Designing a minibinder against an ABC transporter permease

The target was an ABC transporter permease from Alphaproteobacteria, possibly a single domain of it.

Target sequence: MGTILNVYKVTDEDRRLVEEFRGNPNGHHSKDLQRLLNLFRGEDIEGKYIVLCNKPYKEWELGQTTGIGKPMKRLGIKYTNLNDAEWDVFKRRWKRHAGATLK

Starting binder: MAELSKEEVKAKVKEILDELIDVFEEGKDGEEAKKARRAAKNNFEERVYTYLPEDEVKEFIAKVYDAKTKEEIEKVADDIIKKFLP

Predicted starting complex, target first:
Amino acid sequence: MGTILNVYKVTDEDRRLVEEFRGNPNGHHSKDLQRLLNLFRGEDIEGKYIVLCNKPYKEWELGQTTGIGKPMKRLGIKYTNLNDAEWDVFKRRWKRHAGATLK
Amino acid sequence: MAELSKEEVKAKVKEILDELIDVFEEGKDGEEAKKARRAAKNNFEERVYTYLPEDEVKEFIAKVYDAKTKEEIEKVADDIIKKFLP
């Protein structure tokens, strides 16, 4: 299984994927990194961290899901650089799935 | 300028829509297909909210979650393209 359901045991492969993402959050991603991101994004749980568009092309805000098709909870944390927002969300998702903090 | 170009956003949104549509391949049924489609809808919602304002797109997101066929997903995709990516 190519998922990270084993949140208590981070592998060397997982660490390489984290480094790839940090270096290029919005660029072209390897198949393995895209699979990991799709796993994070494809969950239908409440409280999933996401990046929300506030002003197209210019401003983003962190949010959390509140249920399928329900309004997003906005956290008040804003960015003018999409890469910074994407990295913040990735760190929060990683903490939840892997049980470790990224710096 | 640190602006995402309008063309870059259009390309990303079209890519996201194509990925969603592809999960509805003709002839695939069963629990694995249902799980993949559910996950693809969740992925689509997150990614589209990164590029398009929630208040303007949420009604289309509801239609995506209600859609059961490739034709229904393609209709919603066409509507999104017409409204946001003219």

Every structure and binding outcome here is a computed prediction, with no experimental measurement behind it.

1. L4I/Y51F/E54S likely left complex formation unaffected, so the starting design remained the baseline. Binder Ser54 gave up glutamate's salt bridge to target Arg74 and its contacts with Met72, but hydrogen-bonded to Arg74 and the Cys53 backbone, perhaps an even trade. Binder Ile4 and Phe51 behaved much like their predecessors.

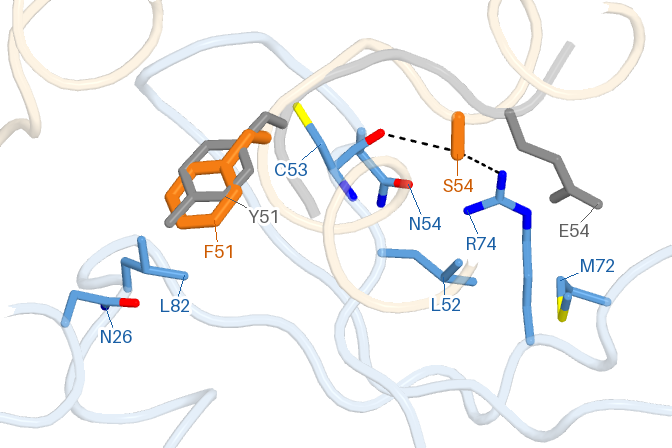
E54S and Y51F, old side chains gray and new ones orange, with target residues including Cys53, Met72 and Arg74 in blue. Dashes in these pictures mark polar contacts in a single prediction; some don't hold up in repeat predictions, and the text doesn't count them.

2. In silico, the E3N variant's affinity improved, and it became the baseline. In the binder's N-terminal loop, Glu3 had only grazed target Tyr57. Asn3 lay against Trp60 and hydrogen-bonded to the backbone of Thr80 and Leu82. A short, neutral amide suits exposed backbone, and it probably anchored the loop.

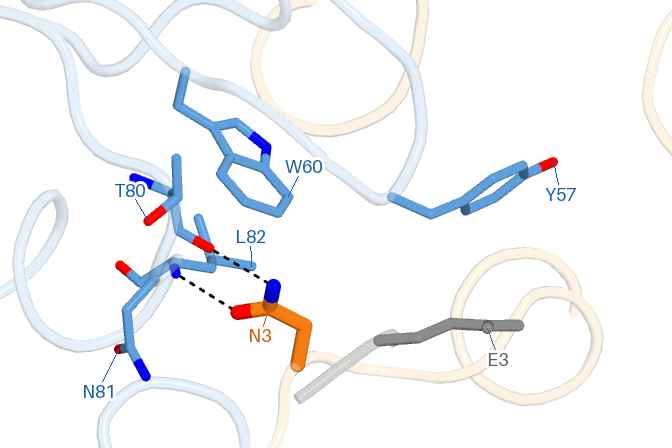
E3N near target Trp60, Thr80 and Leu82, with the old binder laid onto the new pose.

3. The binder with N3V was predicted to underperform the baseline by a wide margin. Valine's side chain cannot hydrogen-bond, and it lost asparagine's hold on target Trp60, Thr80 and Leu82. The bond from binder Met1 to target Asn81 went too, suggesting the whole loop had loosened.

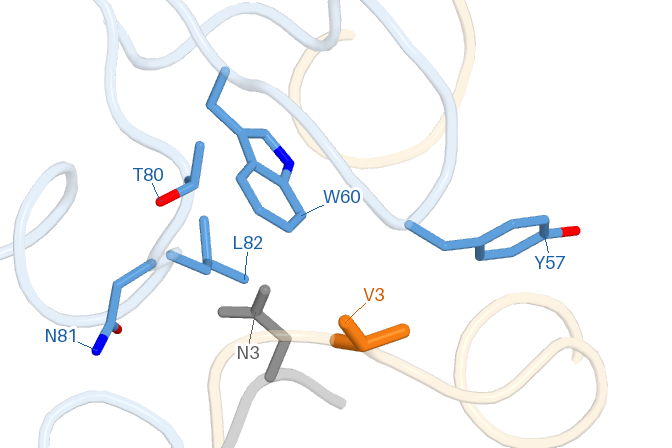
N3V with target Tyr57, Trp60, Thr80 and Leu82.

4. For K6T/E46D/Y51V, the predicted call was no real change in binding, and the baseline stayed. Binder Thr6 drew back from target Tyr57, and Val51 lost tyrosine's hydrogen bond to target Asn26. Binder Asp46 kept salt bridges to target Arg41 and Arg93 but not Lys48. The pose shifted and binder Asn3 lost its backbone partners, so gains and losses may have cancelled.

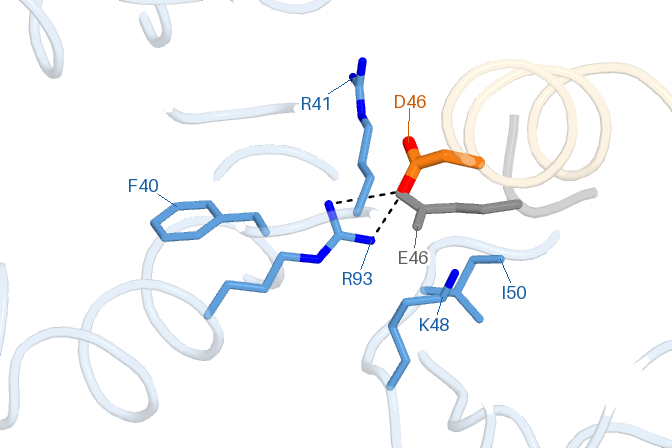
E46D with target Arg41, Lys48, Ile50 and Arg93.

5. M1V/N3Q/Y51F likely disfavored complex formation. Binder Gln3 still rested on target Trp60 but missed the Thr80 and Leu82 backbone, perhaps because its amide reached too far. Binder Val1 let go of target Asn81, and Phe51 swapped the Asn26 hydrogen bond for contact with Leu82. Any of these could have contributed.

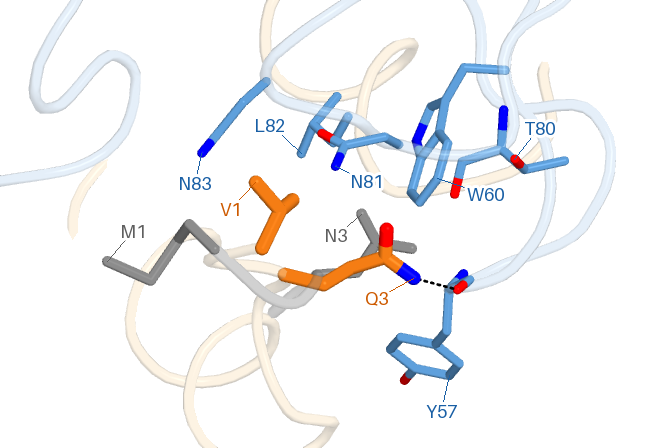
N3Q and M1V with target Trp60, Thr80, Asn81 and Leu82.

6. Computed affinity for K6M/P53A/E54K fell far below the baseline. Binder Met6 still met target Tyr57, while Ala53 kept target Pro56 but lost Cys53. Binder Lys54 lost the Arg74 salt bridge and the hydrogen bond to the Met72 backbone. Placing a positive charge near that target arginine was a plausible cause, though it was not isolated.

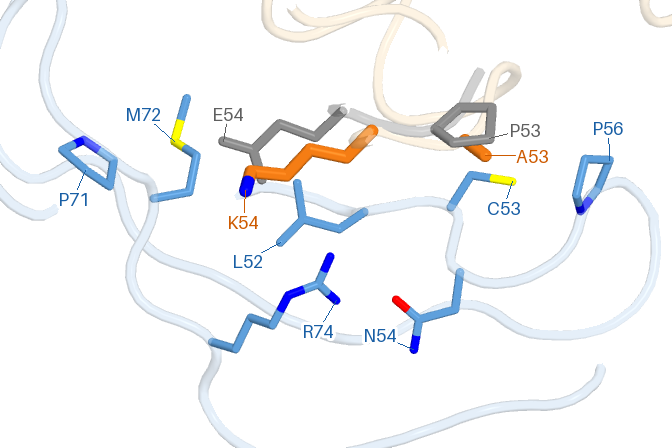
E54K and P53A with target Cys53, Pro56, Met72 and Arg74.

7. The binder with R47W was expected to bind less well than the baseline. Binder Arg47 had sat close to target Arg41, and tryptophan removed that like-charge pairing while staying in contact. However, binder Ala39, Glu45 and Thr50 lost interactions with target Gly42, Met72 and Val51, respectively. The bulky ring may have unseated the second helix.

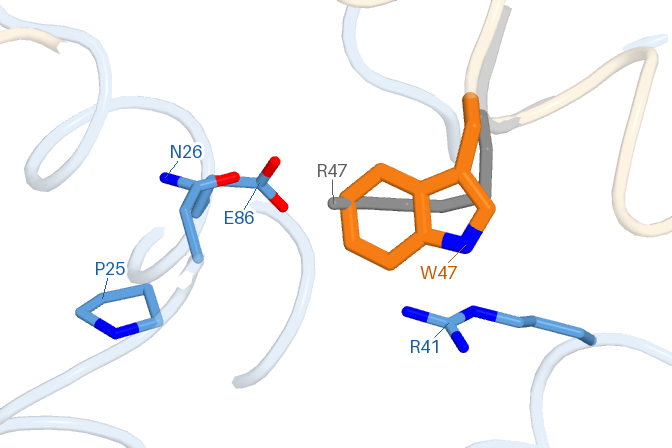
R47W with target Asn26, Arg41 and Glu86.

8. For E46D alone, the prediction was enhanced binding, and it became the baseline. The shorter acid, on the binder's second helix, still lay against target Arg41 and Ile50 and paired with Lys48 and Arg93, though the Arg41 salt bridge dropped out. Binder Asn3 also reached the target's Tyr57 backbone. The helix may have settled better, but the contacts did not clearly explain the gain.

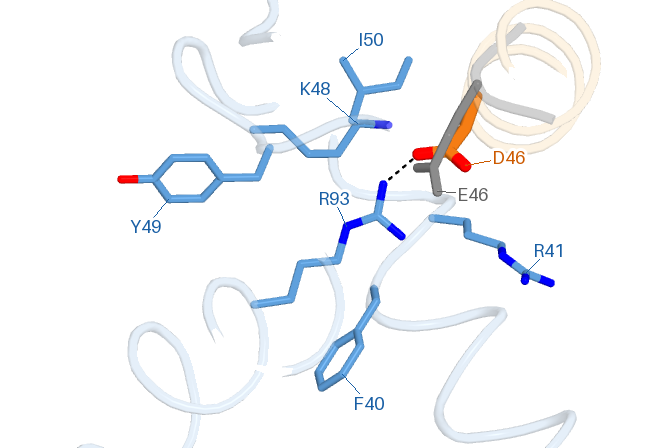
E46D among target Arg41, Lys48, Ile50 and Arg93.

9. L4I likely made no difference to complex formation and was not kept. Binder Ile4 stayed on target Leu82 but lost leucine's contact with Asn26. Nearby hydrogen bonds to target Asn81 and Tyr57 also lapsed, apparently at little cost.

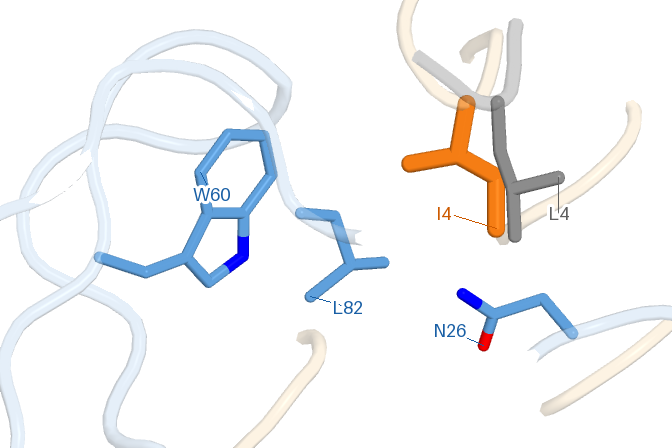
L4I with target Asn26, Trp60 and Leu82.

10. In silico, M1S/E19D/R37K improved affinity over the baseline and replaced it. Binder Ser1 made the same backbone hydrogen bond to target Asn81 as methionine had, while positions 19 and 37 had no lasting target contact before or after. Binder Thr50 moved from target Val51 to Leu82. These contacts left the gain unexplained, and no single mutation could be credited.

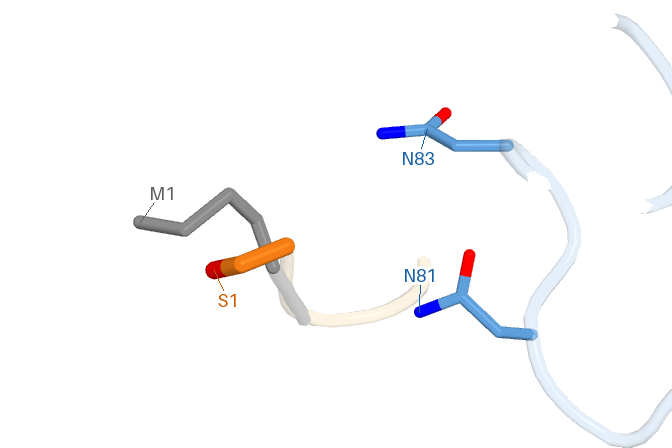
M1S with target Asn81 and Asn83.

11. The binder with Y49F matched the baseline in predicted affinity and was not kept. Like tyrosine, binder Phe49 nestled against target Ile50, Leu52 and Met72 and bonded backbone to backbone with Cys53. This hydrophobic patch seemed to have little use for the hydroxyl.

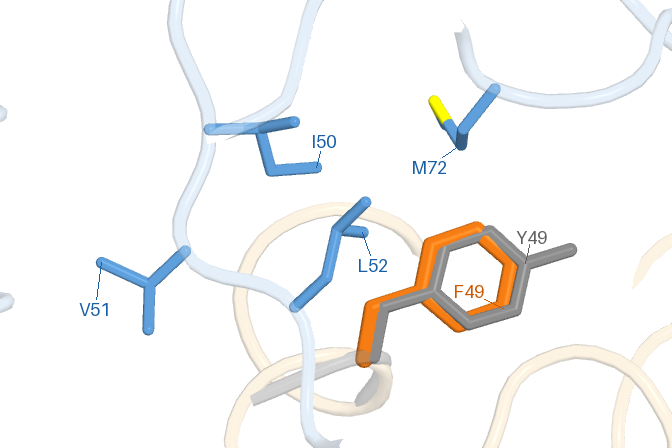
Y49F with target Ile50, Leu52 and Met72.

12. For N3E/N42E/N43P, the predicted call was reduced binding. Binder Glu3 lost all of asparagine's contacts. Binder Glu42 gave up a hydrogen bond to the target's Gly42 backbone and brought negative charge near Asp44. Binder Pro43, a poor fit within a helix, lost hydrogen bonds to target Asn38 and Arg41. Each was a plausible liability.

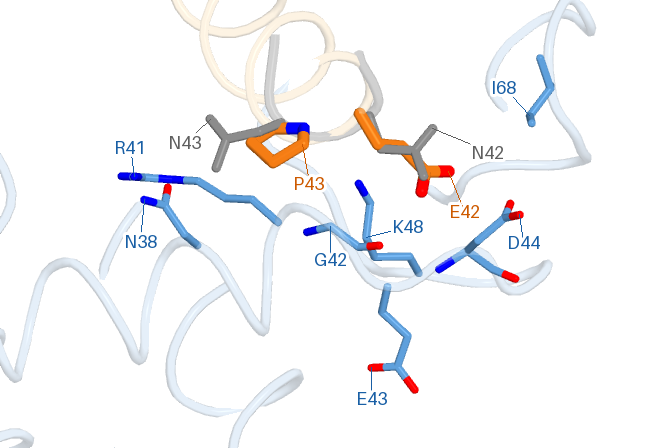
N42E and N43P with target Asn38, Arg41, Gly42 and Asp44.

13. N43K likely left complex formation unchanged, and the baseline stayed. Binder Lys43 reproduced asparagine's hydrogen bond to target Asn38, along with its packing and backbone bond to Arg41. The position seemed to accept either polar side chain.

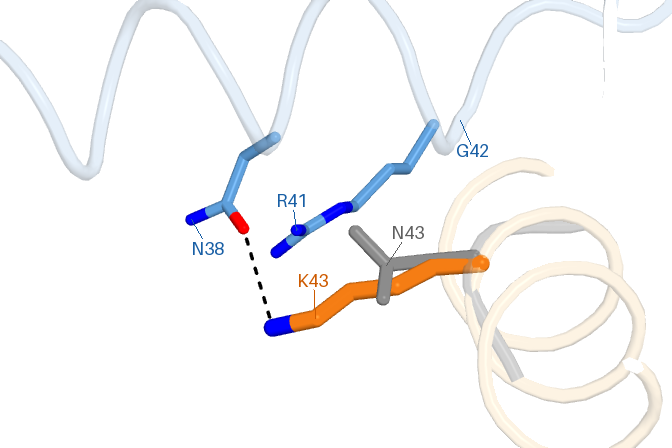
N43K with target Asn38, Arg41 and Gly42.

14. Modelled affinity for Y51P declined sharply relative to the baseline. Binder Pro51 lost tyrosine's hydrogen bond to target Asn26, and other binder contacts with Asn26, Met72 and Asn81 disappeared. Since phenylalanine and valine had been tolerated here in some combinations, proline probably did its damage by distorting the end of the second helix.

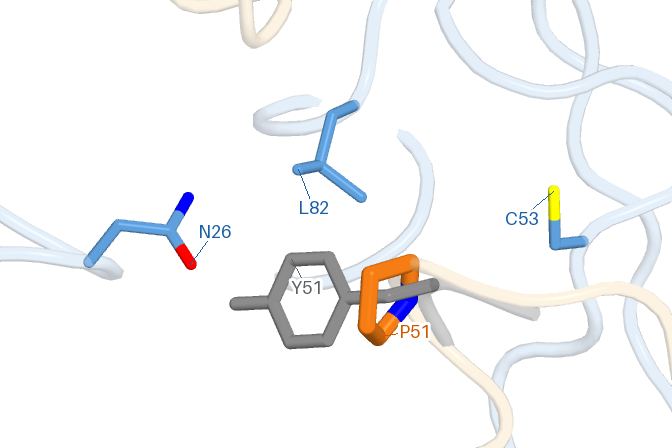
Y51P with target Asn26, Cys53 and Leu82.

15. The binder with R38K was predicted to match the baseline, which stayed. Binder Lys38 preserved arginine's salt bridge to target Asp44 and also packed against it. Either positive side chain appeared to serve.

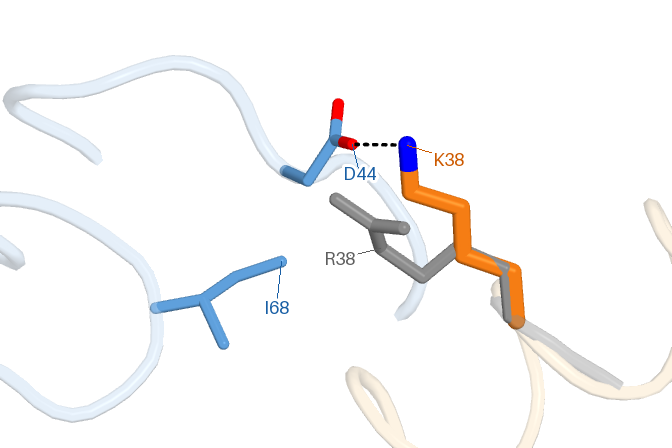
R38K with target Asp44 and Ile68.

16. For D46Q, the prediction was essentially unchanged binding, and aspartate stayed. In this baseline, binder Asp46 formed salt bridges with target Arg41, Lys48 and Arg93. Glutamine lost them all, but kept the packing on Arg41 and Ile50, touched Thr65 and hydrogen-bonded to the Arg41 backbone. Those contacts, with new ones elsewhere, may have made up for the charge.

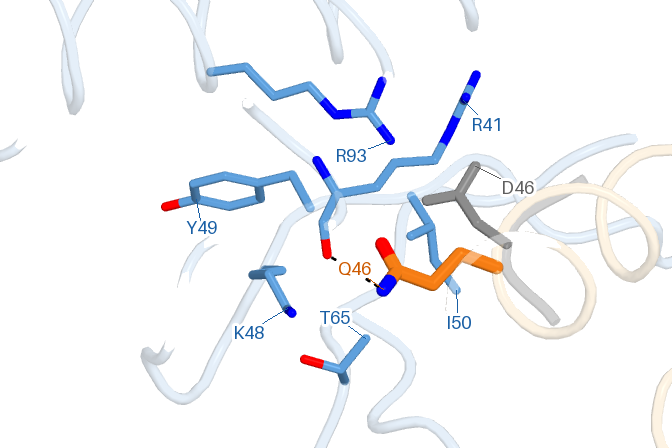
D46Q with target Arg41, Lys48, Ile50, Thr65 and Arg93.

17. L52I likely had no real effect on complex formation and was not kept. In the loop after the binder's second helix, both leucine and isoleucine only brushed target Cys53, leaving little to gain or lose.

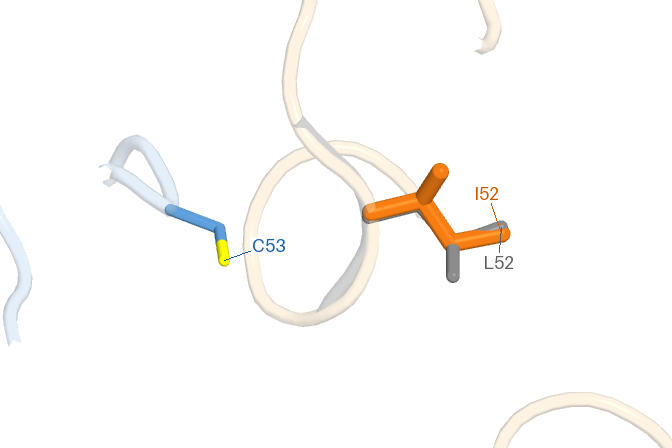
L52I with target Cys53.

The best design came from trial 10 and carried M1S/E3N/E19D/R37K/E46D. It was predicted to bind far better than the starting design, with a confidently modelled interface.

Final binder: SANLSKEEVKAKVKEILDDLIDVFEEGKDGEEAKKAKRAAKNNFEDRVYTYLPEDEVKEFIAKVYDAKTKEEIEKVADDIIKKFLP

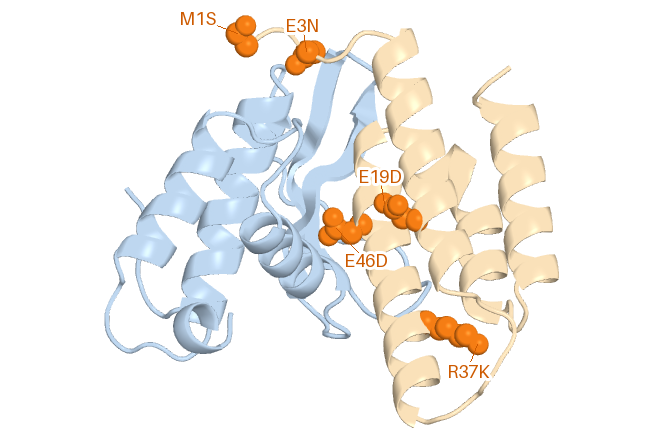
The final complex, target pale blue and binder pale orange, with side chains that differ from the start as orange spheres.

So what did this target want? The predictions most clearly favored asparagine at binder position 3, lying on target Trp60 and bonding to the backbone of Thr80 and Leu82. Glutamate and valine fared worse there, as did a combination containing glutamine.

Along the binder's second helix, they favored aspartate over glutamate at 46, facing target Arg41, Lys48 and Arg93, although neutral glutamine did about as well as aspartate. They accepted either tyrosine or phenylalanine at 49 against target Ile50, Leu52 and Met72, arginine or lysine at 38 opposite Asp44, and asparagine or lysine at 43 beside Asn38. Binder Glu54 paired with target Arg74, and serine was tolerated there in combination.

The predictions argued against proline at binder position 51 and tryptophan at 47. With less certainty, because these came only in combinations, they also argued against proline at 43 and against like charges facing the target: glutamate at 42 near Asp44, and lysine at 54 near Arg74.